# A helical binder for CheC, reviewed change by change

The target is a putative inhibitor of MCP methylation, CheC, from Spirochaetales.

Target sequence: MQAKIINPFLAAAIALFKDTFGLEAVAGEIYAVQDQINHRWEISGVLGITGDHHGVVALRLPRVLADKMLHKSGVHTRDEHERQEMVNNMVGELTNIIAGNAANQFEDADIDISPPVVVLGAHHEIHWPRIAPVIGIPFRTPAGPFEVDVCLQ

Starting binder sequence: DEELREAFIRDTREYVEEYGEPYDPDSDEDLEEFFELFFEEFYEKYLEDKDFDEDSEEFLELKRILKKLFKFLVRLIFKEMRRRARNQ

In silico complex, binder last:
């Protein structure tokens, strides 16, 4: 997977976290994701990309970070059920923003983005297409770590 | 400025609750119109006395960032309001 495909997602994630939450995200070393079951992400927003590039993109984060981000968004919830629903809505929207902003940086490419799906639970699975390696872009913030996983051709 | 961000978030919620009904959160055109009306009030309340050069790259970038934050918040708030309406 080429740097010109990865760098748009890296830039989009950094900008989103800074602009929306005031969180400085520092990227770690990009790696090939090997273990799709033994991971630490409790929430993933997942969407498909079609057109001149195709594949799957995921925004992955721990519940603690998602809760802090929801709080920083000013959302008022009455109970845990409502909080979980609003976290899901937020993560889905954030995934859509990252993918959309990254796709806009693909020059001369016609790209469509599917609605996101939110997957929950320790050790949840994402069905990655067998078209390319799954590349992980890890980040650290003062509020916790997150990752953007990209499987794109 | 964190205090300004917190004020922006608070005022966005209040504005959506008071004036949001005619706007479609799935329409980017609607959200941009809604933002311009909101930003006029927000600017007057928090930014006017700071004597910004409204043609500067600094101000234009601030406004662009605030527009993105506004659209994100409005979409999230509308989902919250729609959920609460269904549960009543």
């Amino acid at each position: 997977m080429q740097a010109k495909i990865i760098n748009p997602f890296l830039a989009a994630a950094i900008a989103l976290f800074k602009d929306t939450f005031g969180l400085e995200a520092v990227a770690g070393e990009i790696y090939a994701v090997q273990d799709q079951i033994n991971h630490r992400w409790e929430i993933s927003g997942v969407l498909g990309i079609t057109g001149d590039h195709h594949g799957v993109v995921a925004l992955r984060l721990p519940r603690v970070l998602a809760d802090k981000m929801l709080h920083k968004s000013g959302v008022h919830t009455r109970d845990e059920h409502e909080r979980q629903e609003m976290v899901n809505n937020m993560v889905g929207e954030l995934t859509n923003i990252i993918a959309g902003n990254a796709a806009n940086q693909f020059e001369d490419a016609d790209i469509d983005i599917s609605p996101p799906v939110v997957v929950l639970g320790a050790h949840h699975e994402i069905h990655w297409p067998r078209i390319a390696p799954v590349i992980g872009i890890p980040f650290r913030t003062p509020a916790g770590p997150f990752e953007v996983d990209v499987c794109l051709q | 400025d964190e205090e300004l961000r917190e004020a922006f978030i608070r005022d966005t919620r209040e504005y959506v609750e008071e004036y949001g009904e005619p706007y479609d959160p799935d329409s980017d055109e609607d959200l941009e119109e809604f933002f311009e009306l909101f930003f006029e009030e927000f600017y007057e309340k928090y930014l006017e006395d700071k004597d910004f050069d409204e043609d500067s790259e600094e101000f234009l970038e601030l406004k662009r960032i605030l527009k993105k934050l506004f659209k994100f918040l409005v979409r999230l708030i509308f989902k919250e309001m729609r959920r609460r309406a269904r549960n009543q």

The structures and binding outcomes described here all come from computational prediction; none has been measured.

## Trial 1: glutamine in place of Arg13, phenylalanine in place of Leu69

Our model suggests that glutamine in place of the binder's Arg13, together with phenylalanine in place of its Leu69, strongly hinders recognition of the target. The current lead stays as it was. Arg13, on the binder's first helix, hydrogen-bonds to the backbone of target Gly74 and packs against target His76. Leu69, on the third helix, rests on target Thr20. The variant's own contacts cannot be placed with confidence, so the loss can't be assigned to either change. Glutamine is shorter than arginine and uncharged, which may weaken the hold on the Gly74 loop.

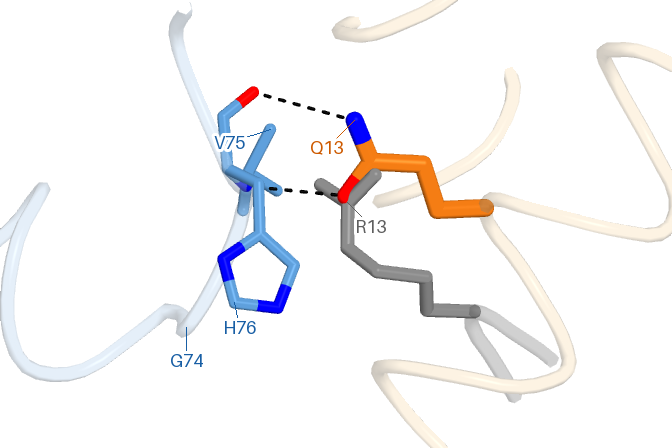
Close-up of glutamine (orange) in place of the binder's Arg13 (gray), with target Gly74, Val75 and His76 in blue. Dashes in these pictures mark polar contacts in a single prediction; the text counts only contacts that most of the models share.

## Trial 2: glutamic acid in place of Ile9, phenylalanine in place of Leu76

With glutamic acid in place of Ile9 and phenylalanine in place of Leu76, the binder is predicted to bind the target far less tightly. Neither change is kept. Ile9, on the first helix, only grazes target Lys72, Ser73 and Gly74. Leu76, on the third helix, is more deeply engaged, packing against target Val75, Met86, Asn89 and Met90. No reliable placement is available for the new side chains. Phenylalanine is bulkier than leucine, and perhaps fits poorly among those four residues, but the pair was tested together.

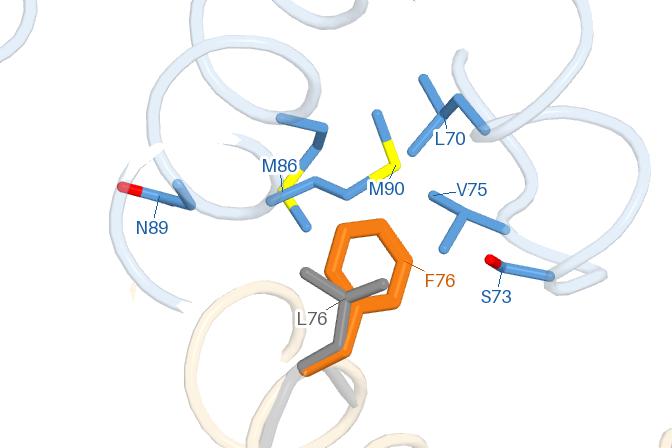
Close-up of phenylalanine in place of the binder's Leu76, laid onto the earlier design's pose, with target Leu70, Ser73, Val75, Met86, Asn89 and Met90.

## Trial 3: phenylalanine in place of Arg13, leucine in place of Arg83

Affinity after phenylalanine in place of Arg13 and leucine in place of Arg83 is predicted to stand about level with that of the current lead, which is retained. Phenylalanine gives up the hydrogen bond to target Gly74 but packs on target Gly74 and Val75. Arg83, on the third helix, forms a salt bridge with target Glu85, hydrogen-bonds to target His81 and sits close to the like charge of target Arg78. Leucine drops all of that, keeps the packing on Glu82 and Glu85, and adds Met86. Here, new nonpolar packing may offset the lost polar contacts.

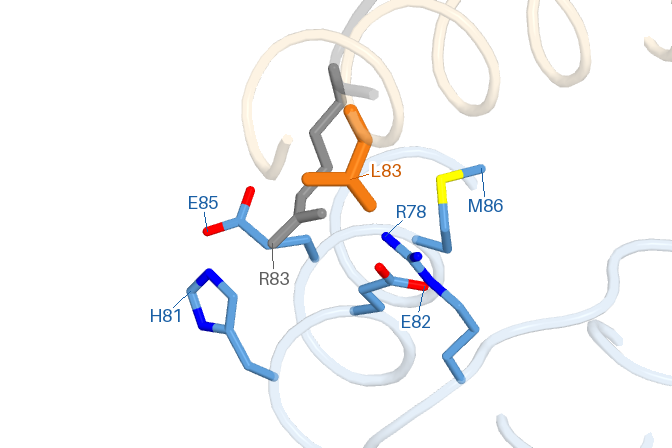
Close-up of leucine in place of the binder's Arg83, with target Arg78, His81, Glu82, Glu85 and Met86.

## Trial 4: valine in place of Phe72, glutamine in place of Arg83

Scoring the variant with valine in place of Phe72 and glutamine in place of Arg83 gives a predicted verdict of strongly detrimental. The current lead is unchanged. Phe72, on the third helix, packs on target Thr20, Phe21, Met90, Glu93 and Leu94, the broadest packing of any binder residue. Arg83 makes the same contacts with His81, Glu82 and Glu85 as before. The variant's contacts are uncertain, but valine is much smaller than phenylalanine and has no ring, so it probably cannot cover the same surface. The glutamine's share of the loss is unknown.

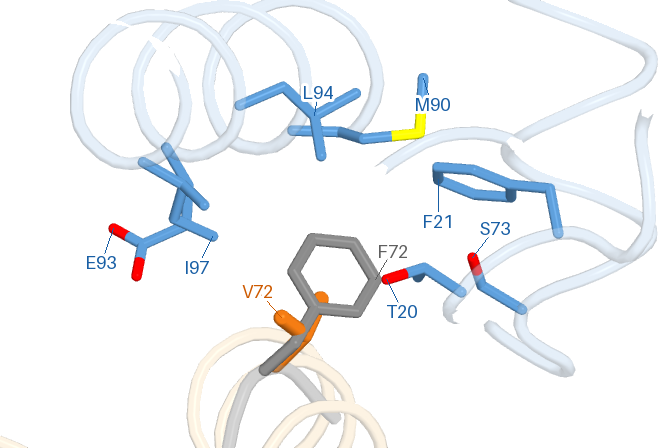
Close-up of valine in place of the binder's Phe72, with target Thr20, Phe21, Ser73, Met90, Glu93, Leu94 and Ile97.

## Trial 5: lysine in place of Leu76, tyrosine in place of Arg83

The predicted effect on affinity of lysine in place of Leu76 with tyrosine in place of Arg83 is detrimental. Both are set aside. Leu76 supplies nonpolar packing against target Val75, Met86, Asn89 and Met90, while Arg83 supplies charge near target Glu85. How the replacements sit is not predicted clearly. A likely contributor is lysine's charge, which is costly to bury beside valine and methionine. Tyrosine at position 83 can't be judged from this pairing.

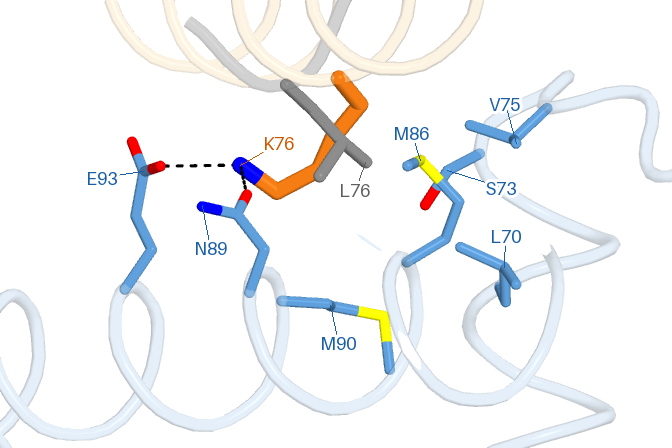
Close-up of lysine in place of the binder's Leu76, with target Leu70, Ser73, Val75, Met86, Asn89, Met90 and Glu93.

## Trial 6: phenylalanine in place of Ile65, valine in place of Glu80

Provided phenylalanine in place of Ile65 and valine in place of Glu80 are present, the binder's hold on the target is expected to loosen. The current lead stands. Ile65, near the start of the third helix's contact surface, packs on target Asp19. Glu80, further along that helix, packs on target Met86. With the new contacts unresolved, the structures don't explain the loss or divide it between the two positions.

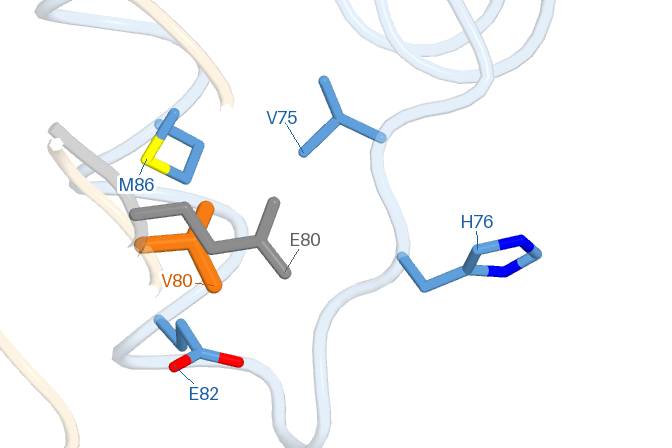
Close-up of valine in place of the binder's Glu80, with target Val75, His76, Glu82 and Met86.

## Trial 7: isoleucine in place of Arg5, serine in place of Phe72

Our model suggests that isoleucine in place of Arg5, combined with serine in place of Phe72, strongly hinders recognition of the target. Neither goes forward. Arg5, on the first helix, hydrogen-bonds to the backbone of target Thr20 and packs on target Phe21. Phe72 packs on Phe21 as well, and on Thr20, Met90, Glu93 and Leu94. The variant's side chains have no dependable placement. Serine is small and polar, so it probably leaves much of Phe72's nonpolar contact unfilled; isoleucine also lacks arginine's hydrogen-bonding ability.

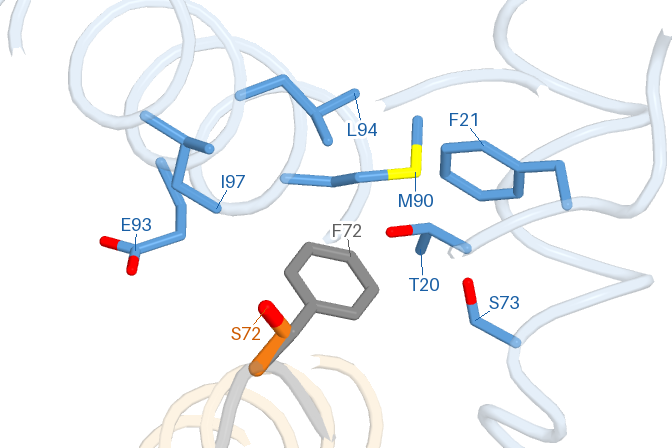
Close-up of serine in place of the binder's Phe72, laid onto the earlier design's pose, with target Thr20, Phe21, Ser73, Met90, Glu93, Leu94 and Ile97.

## Trial 8: alanine in place of Leu73, glutamine in place of Glu80

With alanine in place of Leu73 and glutamine in place of Glu80, the binder is predicted to bind the target far more tightly. Both changes are carried forward in a new current lead. Leu73, on the third helix, packs on target Ser73; alanine only just reaches it. Gln80 keeps the packing on target Met86 and gains hydrogen bonds to the backbone of target His76 and to target Glu82. Glutamine also removes a negative charge beside Glu82, which may help. Phe72 loses its contact with Met90, and the alanine's contribution remains unseparated.

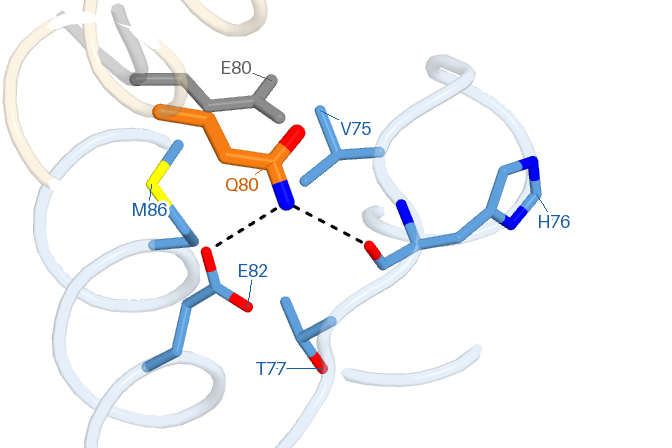
Close-up of glutamine in place of the binder's Glu80, with target Val75, His76, Thr77, Glu82 and Met86.

## Trial 9: leucine in place of Arg13, lysine in place of Arg84

Affinity after leucine in place of Arg13 and lysine in place of Arg84 is predicted to stand far below that of the current lead, which is kept. Arg13 still hydrogen-bonds to the backbone of target Gly74. Arg84, late in the third helix, hydrogen-bonds to the backbone of target His76, forms a salt bridge with target Glu82 and packs on target Arg78 despite the like charge. The new contacts are not confidently predicted. Leucine cannot replace Arg13's side-chain hydrogen bond, whereas lysine at least preserves positive charge, but the trial does not separate them.

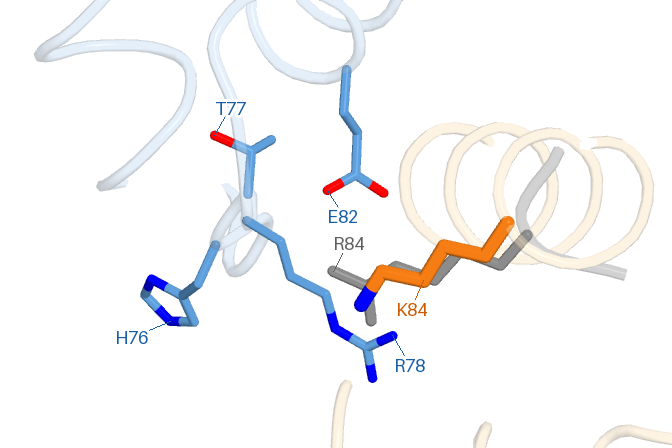
Close-up of lysine in place of the binder's Arg84, laid onto the earlier design's pose, with target His76, Thr77, Arg78 and Glu82.

## Trial 10: proline in place of Arg13, isoleucine in place of Leu76

Scoring the variant with proline in place of Arg13 and isoleucine in place of Leu76 returns another verdict by prediction: strongly detrimental. The current lead remains. Arg13 holds the backbone of target Gly74, and Leu76 packs on target Val75, Asn89 and Met90. No trustworthy contacts emerge for either replacement. Proline commonly disrupts helices, and position 13 lies in one, so it is a plausible source of damage. Isoleucine is a gentler change in size, but its effect is hidden here.

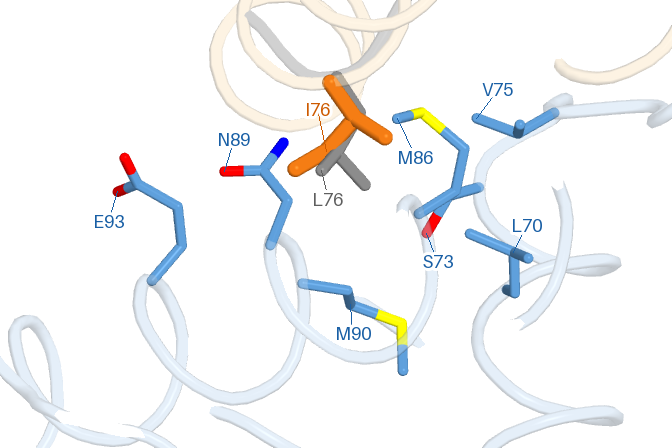
Close-up of isoleucine in place of the binder's Leu76, with target Leu70, Ser73, Val75, Met86, Asn89, Met90 and Glu93.

## Trial 11: tyrosine in place of Leu69, leucine in place of Lys79

The predicted effect on affinity of tyrosine in place of Leu69 with leucine in place of Lys79 is detrimental, so the lead does not move. Yet the visible contacts increase at both sites. Tyrosine packs on target Thr20 and Ser73 and hydrogen-bonds to the backbone of target Lys72; leucine packs on target Met86 as well as Asn89. Elsewhere, binder Glu2 loses its salt bridge with Lys72, and binder Arg5 loses its packing on target Phe21. Those losses may outweigh the local gains.

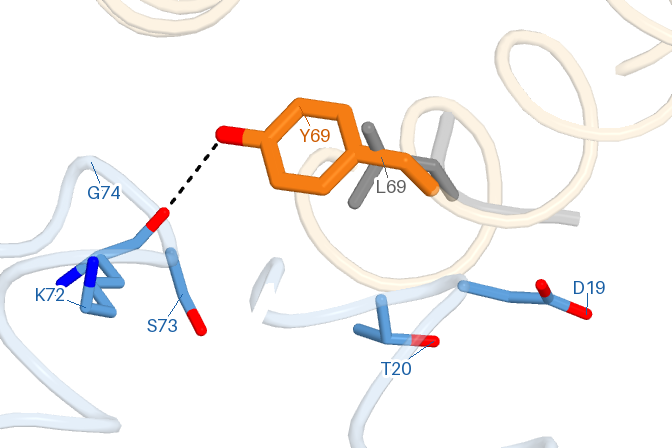
Close-up of tyrosine in place of the binder's Leu69, with target Asp19, Thr20, Lys72, Ser73 and Gly74.

## Trial 12: tyrosine in place of Ile77, phenylalanine in place of Arg84

Provided tyrosine in place of Ile77 and phenylalanine in place of Arg84 are present, the binder's hold on the target is expected to loosen greatly. Neither is adopted. The binder now settles in a different pose. Ile77, which had grazed target Ser73, Gly74 and Val75, gives way to a tyrosine that contacts target Glu93, Asn96 and Ile97. Phenylalanine at position 84 packs on target Asn101, abandoning His76 and Glu82. Losing arginine's charge may help release the original arrangement, though either change could be responsible.

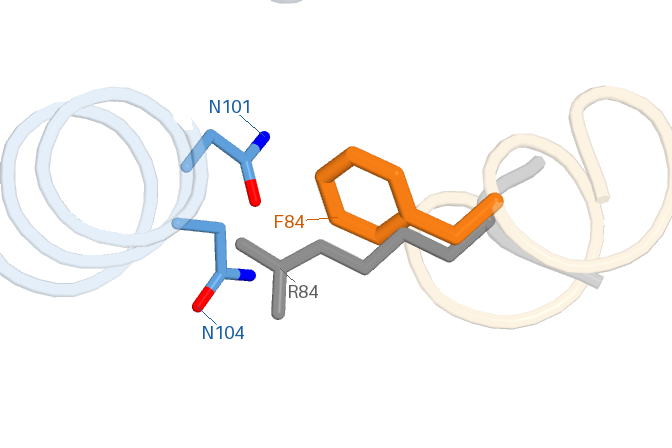
Close-up of phenylalanine in place of the binder's Arg84, with the old binder laid onto the new pose and target Asn101 and Asn104 drawn.

## Trial 13: valine in place of Ile9, tyrosine in place of Arg83

Our model suggests that valine in place of Ile9, along with tyrosine in place of Arg83, enhances recognition of the target. Both changes enter the current lead. Valine keeps the packing on target Ser73. Tyrosine keeps the packing on target Glu82 and Glu85 but loses Arg83's hydrogen bond to His81 and salt bridge with Glu85. Nearby, binder Arg84 gains packing on Glu82. The contact changes don't clearly account for the improvement, and its source could be either position.

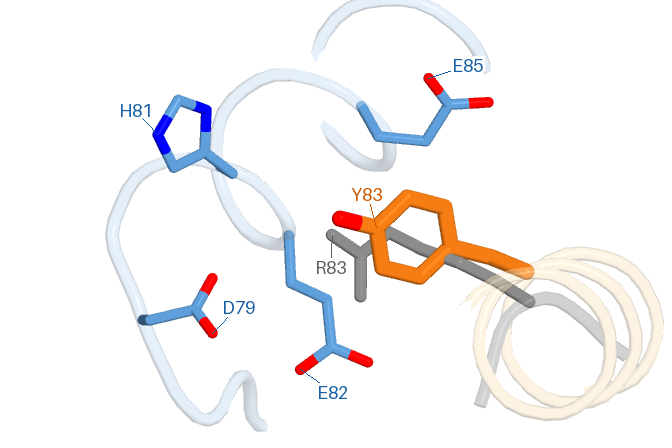
Close-up of tyrosine in place of the binder's Arg83, with target Asp79, His81, Glu82 and Glu85.

## Trial 14: glutamine in place of Arg13, serine in place of Gln80

With glutamine in place of Arg13 and serine in place of Gln80, the binder is predicted to bind the target far less tightly. The current lead is left alone. Glutamine merely grazes target Gly74 and His76, without the hydrogen bond to Gly74's backbone. Serine loses both of Gln80's hydrogen bonds, to His76's backbone and to Glu82, and has only slight contact with target Val75, Glu82 and Met86. Both new side chains are shorter, which probably explains their weaker reach.

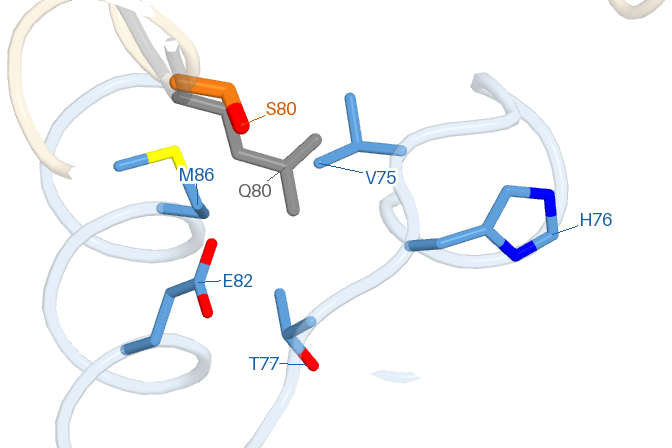
Close-up of serine in place of the binder's Gln80, with target Val75, His76, Thr77, Glu82 and Met86.

## Trial 15: isoleucine in place of Leu76, isoleucine in place of Arg84

Affinity after isoleucine in place of Leu76 and isoleucine in place of Arg84 is predicted to stand far below that of the current lead, and both are dropped. At position 76, isoleucine still packs on target Val75 and Met90 and reaches Glu93, but leaves Met86 and Asn89. At position 84, it loses the hydrogen bond to His76's backbone and the salt bridge with Glu82. An uncharged side chain cannot make that salt bridge, a likely part of the cost.

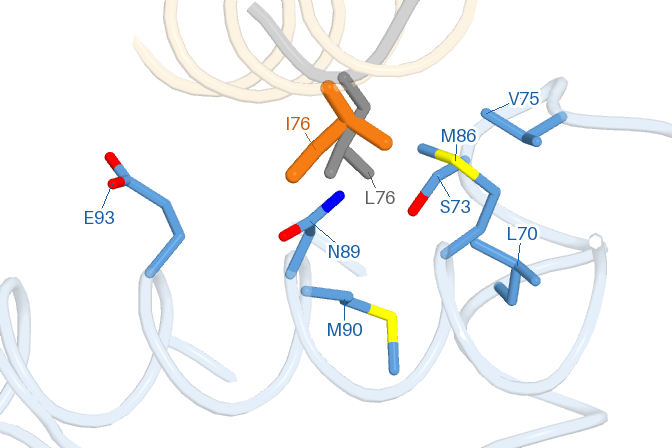
Close-up of isoleucine in place of the binder's Leu76, with target Leu70, Ser73, Val75, Met86, Asn89, Met90 and Glu93.

## Trial 16: leucine in place of Lys79, lysine in place of Arg84

Scoring the variant with leucine in place of Lys79 and lysine in place of Arg84 gives a verdict, again predicted, of inconsequential. The current lead is retained. Leucine packs on target Met86 and Asn89, where Lys79 touched only Asn89. Lysine preserves the salt bridge with target Glu82 but not the hydrogen bond to His76's backbone. Binder Leu76 also loses contact with Val75 and Asn89. Keeping a positive charge opposite Glu82 may help the variant hold its level.

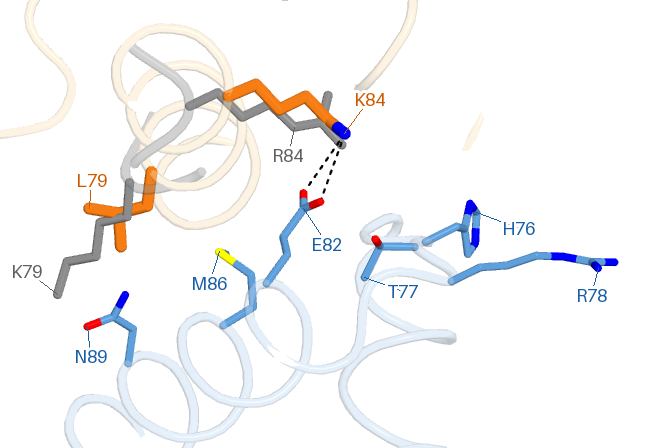
Close-up of lysine in place of the binder's Arg84 and leucine in place of its Lys79, with target His76, Thr77, Arg78, Glu82, Met86 and Asn89.

## Trial 17: asparagine in place of Gln80, aspartic acid in place of Arg84

The predicted effect on affinity of asparagine in place of Gln80 with aspartic acid in place of Arg84 is strongly detrimental. The lead carries on without them. Gln80 and Arg84 both engage His76's backbone and Glu82 on the target. The replacements have no clear predicted contacts. Aspartic acid reverses the charge near Glu82, so repulsion is a reasonable suspect; asparagine is also shorter than glutamine, and its separate effect is unknown.

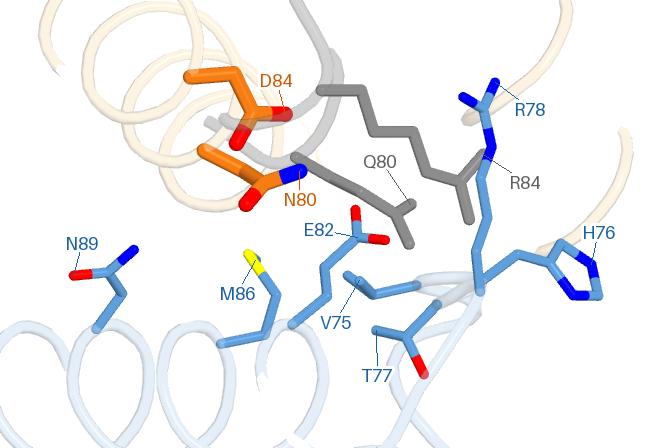
Close-up of asparagine in place of the binder's Gln80 and aspartic acid in place of its Arg84, with target Val75, His76, Thr77, Arg78, Glu82, Met86 and Asn89.

## Trial 18: histidine in place of Arg13, tyrosine in place of Phe72

Provided histidine in place of Arg13 and tyrosine in place of Phe72 are present, the binder's hold on the target is expected to tighten. Both are adopted. Histidine hydrogen-bonds to the backbone of target Ser73 and Gly74 and packs on Gly74 and Val75. Tyrosine keeps the packing on Thr20, Phe21, Glu93, Leu94 and Ile97, loses Met90, and gains both packing and a hydrogen bond at Ser73. Tyrosine combines an aromatic ring with a polar group, which may suit this mixed surface. The two contributions remain unseparated.

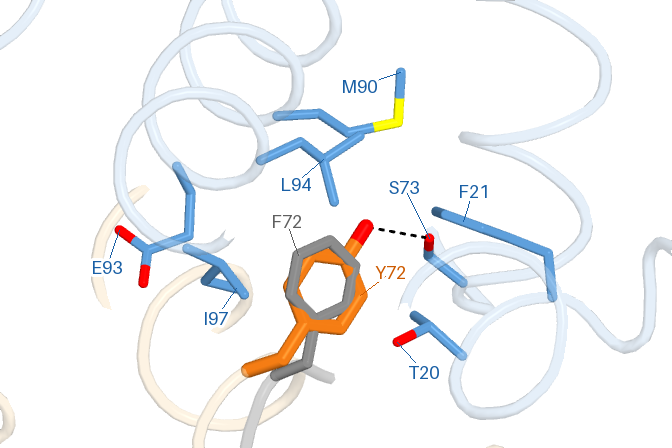
Close-up of tyrosine in place of the binder's Phe72, with target Thr20, Phe21, Ser73, Met90, Glu93, Leu94 and Ile97.

## The final design

The last lead is the best design overall, predicted to bind far better than the starting binder. It carries Val9, His13, Tyr72, Ala73, Gln80 and Tyr83.

Final binder sequence: DEELREAFVRDTHEYVEEYGEPYDPDSDEDLEEFFELFFEEFYEKYLEDKDFDEDSEEFLELKRILKKLFKYAVRLIFKQMRYRARNQ

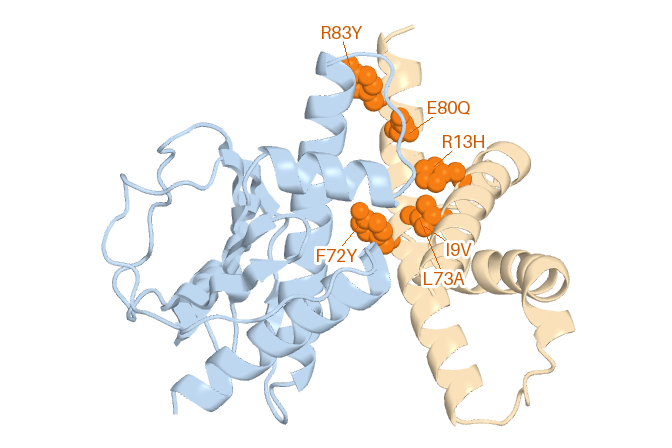
The whole final complex, with the target in pale blue, the binder in pale orange, and the side chains that differ from the start as orange spheres.

## What this target wants from a binder

The predictions favor a third helix that does most of the work, with the first helix holding the target's Ser73–Gly74 loop. At position 72, they favor a large aromatic side chain: phenylalanine serves well and tyrosine appears in the best design, while both variants with small replacements fall far behind. At position 76, leucine is the safest choice; phenylalanine, lysine and isoleucine all appear only in losing pairs.

Near target His76 and Glu82, the predictions favor glutamine at position 80 and a positive charge at position 84. Arginine is the proven choice within these predictions. Lysine holds level in one pairing but appears in a large loss in another. Avoid an acid or a nonpolar side chain at 84, and treat shorter polar residues at 80 with caution.

Position 13 favors a side chain that can hold the loop's backbone, such as arginine or histidine. Glutamine fails in two pairings, and leucine and proline in one each, though phenylalanine holds level in another. Position 83 is more permissive: tyrosine joins one gain and one loss, and leucine holds level. Keep leucine at 69, where both aromatic replacements accompany losses, and a small residue at 73, which accompanies the large gain.

Because every trial pairs two changes, these preferences are strongest where several variants agree. Arg75, opposite target Glu93, and Glu2, opposite target Lys72, make salt bridges in the final design but were never varied; keeping them is sensible, but their importance is untested.